Side-chain changes in a minibinder for a Limosilactobacillus restriction endonuclease

The starting design was a 64-residue minibinder that laid a strand and a helix against its target, a restriction endonuclease from Limosilactobacillus, or possibly one domain of it. However plausible they seem, the structures and binding effects described here were computed, not measured.

Target sequence: MQKVYLQVKRYAPDNSVQMPEITAFSGSIKLKHADRGVFITTSTFTQGAINAAKDLNITLVNGEMLTNLMIQYQVGVEVKEHYMTYKIDGNMF

Starting design: SEYVYEFETENGDEIIVVLDDDEPPVPVPVPKKLKLKKPIKDSNPATIAWVASAAQVAAIIIRQ

A model of the two together, with the target as the first chain:
Amino acid sequence: MQKVYLQVKRYAPDNSVQMPEITAFSGSIKLKHADRGVFITTSTFTQGAINAAKDLNITLVNGEMLTNLMIQYQVGVEVKEHYMTYKIDGNMF
Amino acid sequence: SEYVYEFETENGDEIIVVLDDDEPPVPVPVPKKLKLKKPIKDSNPATIAWVASAAQVAAIIIRQ
């Protein structure tokens, strides 16, 4: 059993998560006595945020990765016939 | 204000989600592998479903 602390930030595409947000999140992980921390954004992370997360053992998920994981594992999506046809149409027609 | 959601996975892991802002509801299916541990007052079902989807992604990542 693990306790996971997850922060979710919905930012516009041009608004990247910066290092201070990661360091503040690390403090919250400690206060909650969580085993793992995950920070999800709909946008991106700056290189400073990425470096800080690596040093603090925080898992980062940007918007592109979130979307890909949701599709891959069918989380928060519904697979429809016409949607699947569209995705493979480029090489089959 | 922030909202706090608590989920339990099939493996018994606990996922605590902090959402700082109300997000517009996105109609998504509710993940079947998570159980919301306590009712969230004033949260609409679409917000809960989206947050549960984010929690499911986190659960998958942690187990990799």

The binder's second strand paired with the target's Q2 to V8 through backbone hydrogen bonds, and binder D20 formed a salt bridge with target K9. The binder's helix covered a largely hydrophobic surface that included target L6, V8, V38, L66 and L69, while a binder loop rested against target G76 to E78. Each trial altered the best design so far, called the reference, and was compared with it.

Trial 1 combined V17S, L19S and I62V. The two strand residues had rested on target L6 and V8, and the helix residue I62 on target V4, R36 and V38. The variant performed much like the reference in silico and was not kept. S17 still met target L6, S19 only grazed V8, and V62 lost V38 but gained a backbone hydrogen bond to R36. New helix contacts with target M70 and V8 may have offset the losses.

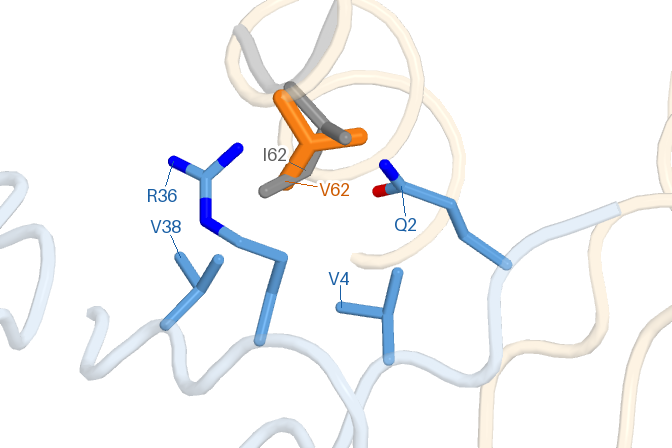
Binder change I62V, with the old side chain in gray, the new one in orange, and target Q2, V4, R36 and V38 in blue. The close-ups each come from a single predicted structure, whose polar contacts are dashed; the text counts only contacts that most of the models share.

Trial 2 made V17M in the strand and A58L in the helix. Both original residues touched target L6, and A58 also touched V38. By the model, this design was far less likely to bind. It could not be placed reliably on the target, so crowding of two larger side chains around target L6 is only a possible explanation.

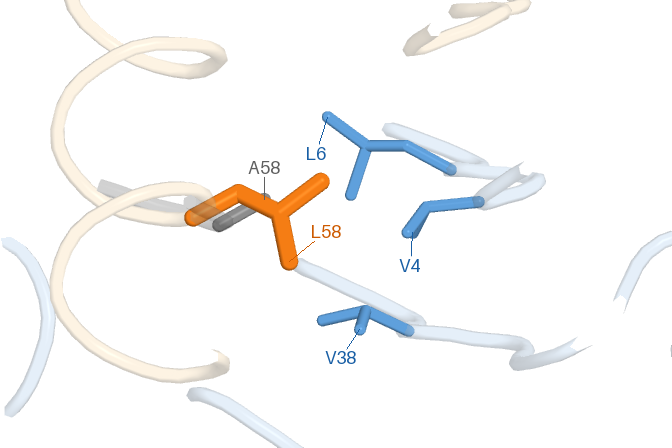
Binder change A58L with target V4, L6 and V38.

Trial 3 paired I15T, at a strand residue lying on target V4, with A54L, at a helix residue just brushing target L6, V8 and I40. The pair was expected neither to help nor to hurt, and the reference stayed. The binder shifted, with L54 reaching target V8 and L66 while T15 only skimmed V4 and L6. A gain and a loss may have cancelled.

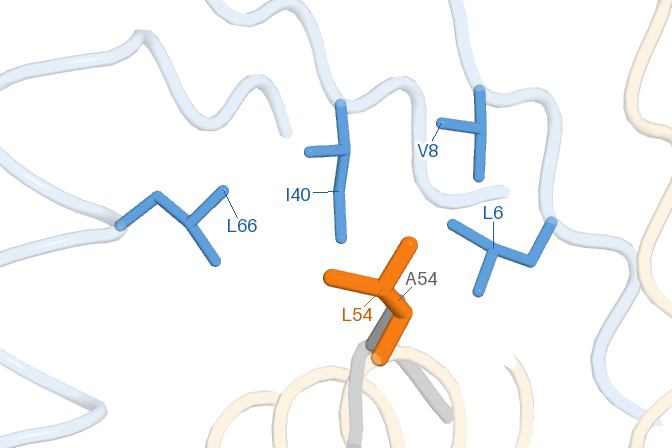
Binder change A54L with target L6, V8, I40 and L66.

Trial 4 tested S53A, where the helix serine made glancing contact with target M70, V75 and G76. It roughly matched the reference in silico and was set aside. Alanine touched the same residues just as lightly, suggesting that the hydroxyl contributed little.

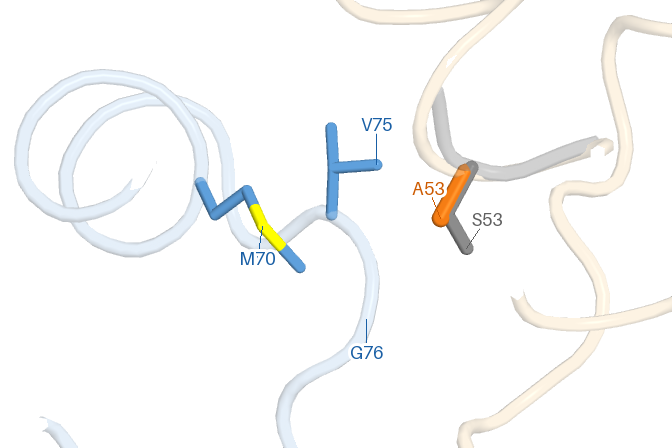
Binder change S53A with target M70, V75 and G76.

Trial 5 made A54M alone, replacing the alanine that scarcely reached target L6, V8 and I40. It outperformed the starting design in silico and became the reference. M54 packed against target V8, I40, L66 and M70. Binder V57 traded target L69 for I40, and the helix lost its packing on target V38. The long, flexible methionine probably filled hydrophobic space that alanine had left open.

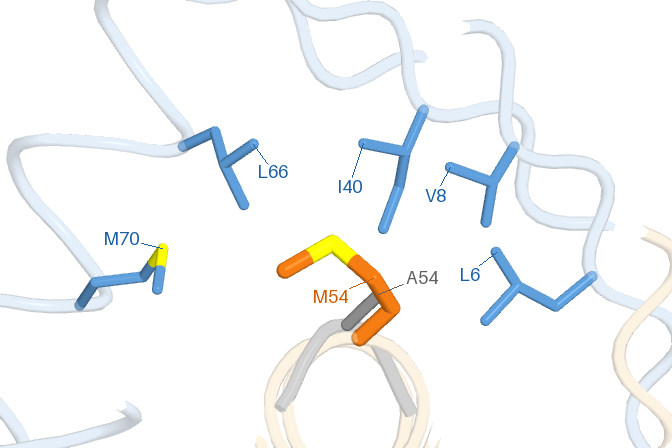
Binder change A54M with target L6, V8, I40, L66 and M70.

Trial 6 brought together I16L, V28Q and I60M. In the strand, I16 had lain against target K3 and Y5, while loop V28 met target G76 and helix I60 met target Y73. The set was expected to hurt and was dropped. L16 exchanged target K3 for K32, Q28 hardly reached the target, and M60 stayed on Y73. Looser packing may explain the result, since binder P29 also lost target V77 and binder V57 lost target I40.

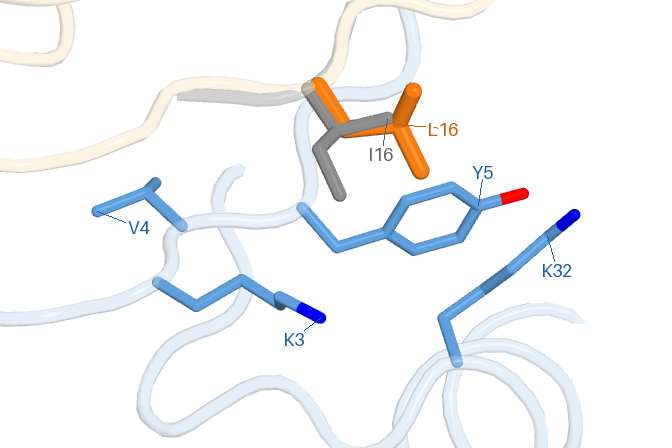
Binder change I16L with target K3, V4, Y5 and K32.

Trial 7 tried M54I, replacing the methionine that spanned target V8, I40, L66 and M70. The model found it about as likely to bind, and methionine stayed. I54 packed only against target L66, and binder V57 returned from target I40 to L69. Hydrophobic bulk at position 54 may therefore have mattered more than methionine's particular contacts.

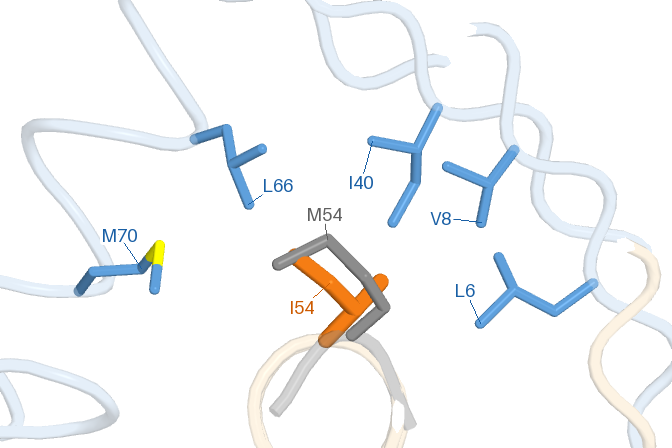
Binder change M54I with target L6, V8, I40, L66 and M70.

Trial 8 introduced V26I, P29R and L34V. Loop residue P29 had rested on target G76, V77 and E78, whereas V26 in the loop and L34 in the third strand had no steady partner. The combination was expected to help, and all three changes were carried forward. I26 reached target R10, binder W50 gained target T42, and V34 stayed out of contact. R29 made a backbone hydrogen bond with target G76, which proline's nitrogen cannot donate, and a salt bridge with E78, though it sat near the like-charged target K80. Either loop change could have supplied the benefit.

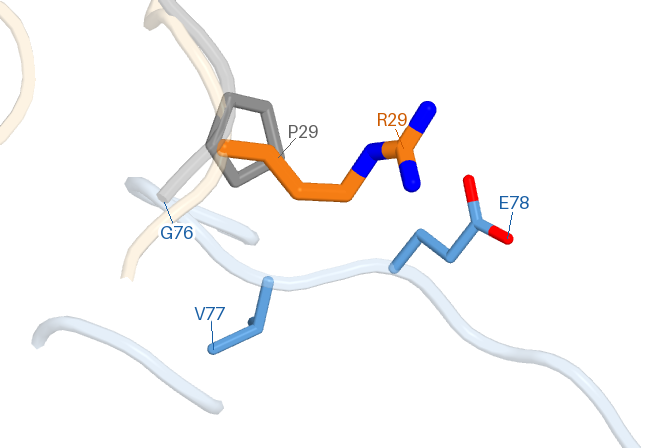
Binder change P29R with target G76, V77 and E78.

Trial 9 made D13H, V18F and R29Q. In the strand, D13 had hydrogen-bonded to the backbone of target Q2 and V18 had packed against target Y5 and Q7, while R29 held target G76 and E78. The variant underperformed in silico. The hydrogen bonds survived and F18 added target K32, but Q29 lacked the salt bridge. The altered charges or the bulky ring could have been responsible.

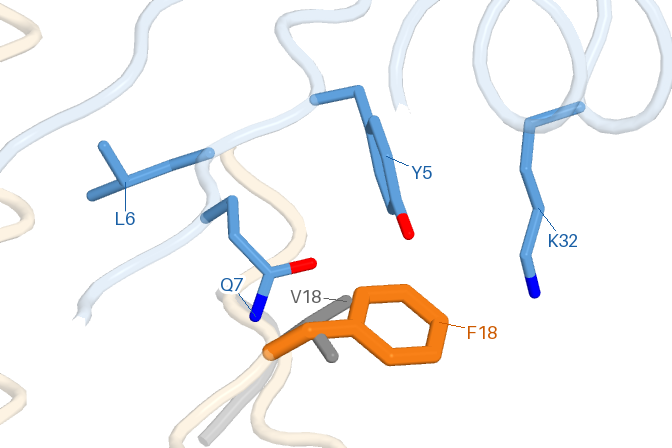
Binder change V18F with target Y5, L6, Q7 and K32.

Trial 10 made two loop changes, E23V and V30P. E23 had leaned on target R10 and hydrogen-bonded to its backbone, and V30 had no lasting contact. The design was more likely to bind, by the model, and became the reference. V23 kept the packing without the hydrogen bond, P30 made no steady contact, and binder A58 regained target V38. The contacts explain little here, though proline may have stiffened the loop.

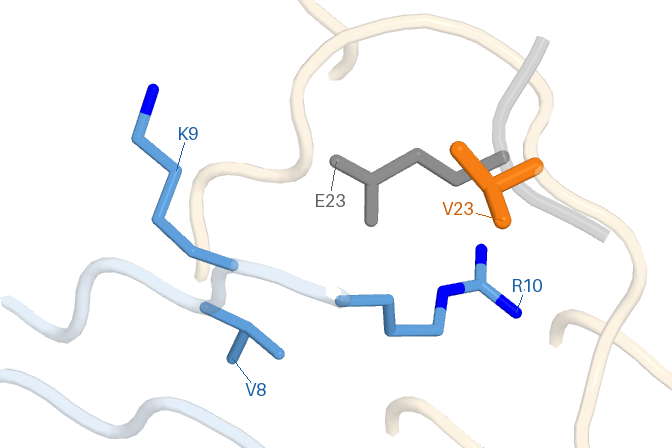
Binder change E23V with target V8, K9 and R10.

Trial 11 altered both ends of the pairing strand with G12D, D13A and D20E. G12 had grazed target M1, D13 had bonded to target Q2, and D20 had paired with target K9. These changes were expected to hurt greatly. E20 kept the salt bridge, but D12 and A13 only brushed target M1 and Q2. Losing the D13 hydrogen bond or glycine's backbone freedom may have been costly, although no change was isolated.

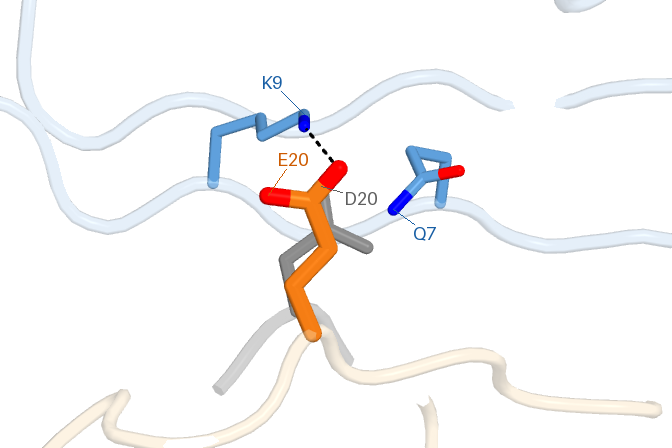
Binder change D20E with target Q7 and K9.

Trial 12 combined D20L, at the salt bridge to target K9, with I61L, at a helix contact with target L69. It underperformed the reference in silico. Both leucines touched the same partners as before, but the salt bridge was gone, and binder V18 lost its packing and hydrogen bond with target Q7. A weaker hold at this end of the strand was the likely cause.

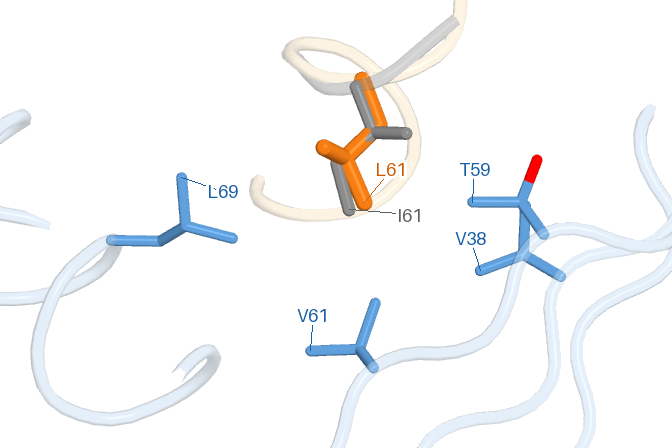
Binder change I61L with target V38, T59, V61 and L69.

Trial 13 tested D42G at a loop position with no steady target contact. Predicted binding was about the same, and the change was not kept. Glycine also stayed clear of the target, and a new backbone hydrogen bond from binder P25 to target R10 brought no evident advantage.

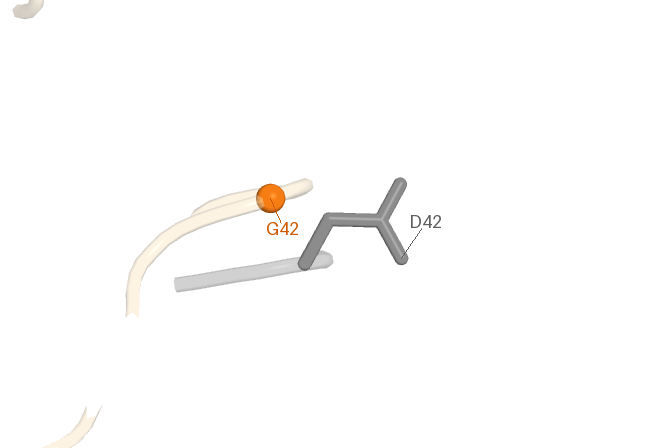
Binder change D42G, with no target residue near enough to draw.

Trial 14 placed two glutamates in a loop, D21E and P24E. D21 had no regular partner, and the backbone of P24 hydrogen-bonded to target R10. This design outperformed the reference in silico and replaced it. E21 remained free and E24 kept the backbone bond, while binder D20 gained packing on target K9 and binder I61 on target V61. Neither glutamate formed a salt bridge, so the benefit may have come indirectly, through the loop's shape or its charge near target K9 and R10.

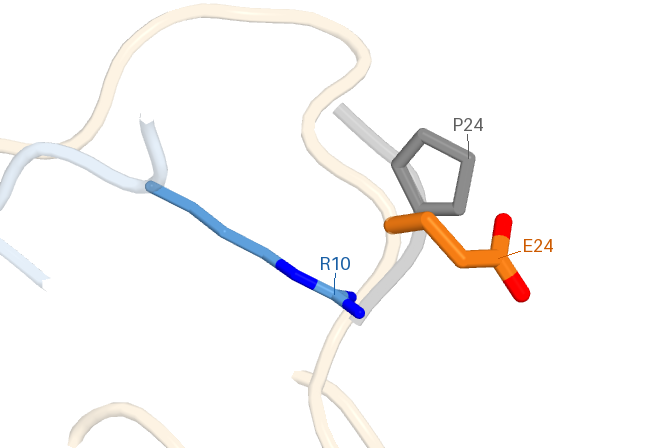
Binder change P24E with target R10.

Trial 15 made D13N and I16E in the strand, where D13 bonded to target Q2 and I16 lay across target K3 and Y5. By the model, the result was less likely to bind. N13 kept its hydrogen bond, and E16 formed salt bridges with target K3 and K32, while binder E14 lost its packing on K3. The new charge pairs may not have repaid the loss of isoleucine, whose beta-branched side chain suits a strand. That reading also fits the earlier variant carrying I16L.

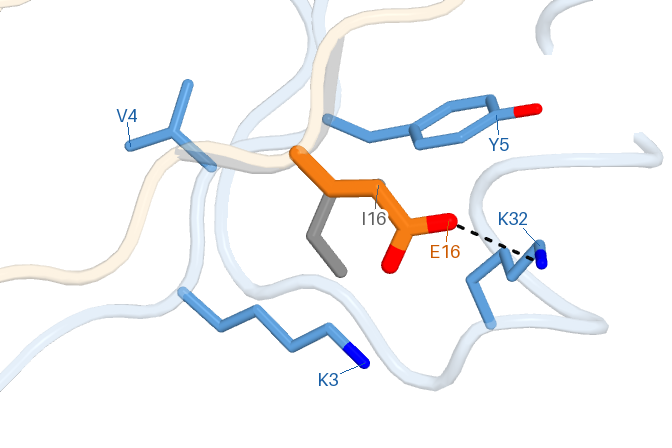
Binder change I16E with target K3, V4, Y5 and K32.

Trial 16 applied E24P, R29P and M54A, each restoring a starting residue. E24 had bonded to target R10, R29 had held target G76 and E78, and M54 had contacted target V8, I40, L66 and M70. The variant underperformed by a wide margin in silico. P24 kept its backbone bond, but P29 lost the one to target G76, and A54 left the hydrophobic patch nearly untouched. Those two losses probably contributed, in agreement with trials 5 and 8.

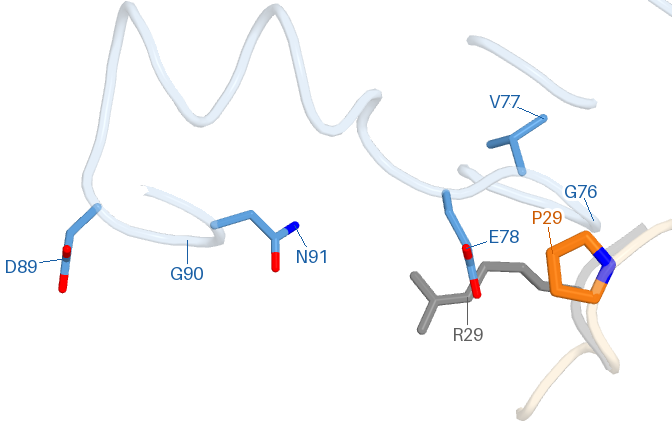
Binder change R29P with target residues including G76, V77 and E78.

The best design overall came from trial 14 and carried D21E, E23V, P24E, V26I, P29R, V30P, L34V and A54M. It far outperformed the start in silico, and its interface was predicted with confidence.

Final design: SEYVYEFETENGDEIIVVLDEDVEPIPVRPPKKVKLKKPIKDSNPATIAWVASMAQVAAIIIRQ

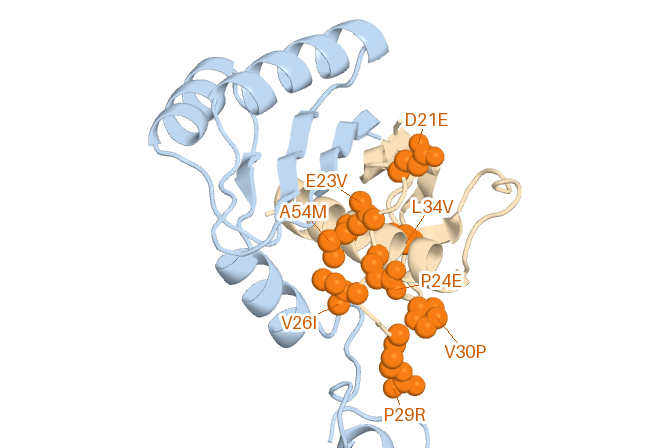
The final complex, with the target in pale blue, the binder in pale orange, and side chains that differ from the start as orange spheres.

For this target, the predictions favor a binder strand paired along target Q2 to V8, with a hydrogen-bonding side chain at binder position 13, beta-branched residues at 16 and 18, and aspartate at 20 facing target K9. In the binder's helix they favor a sizeable hydrophobic residue at 54, such as methionine, which gave the only gain traced to a single change, with nonpolar neighbours covering target L66 and L69. They also favor a loop that packs against target R10 through positions 23 and 26 and offers target G76 a backbone hydrogen bond from position 29, as arginine did. On the weaker evidence of combined changes, they disfavor enlarging binder positions 17 and 58 together, replacing G12 and D13 together, removing the charge at 20, or trading I16 for salt bridges.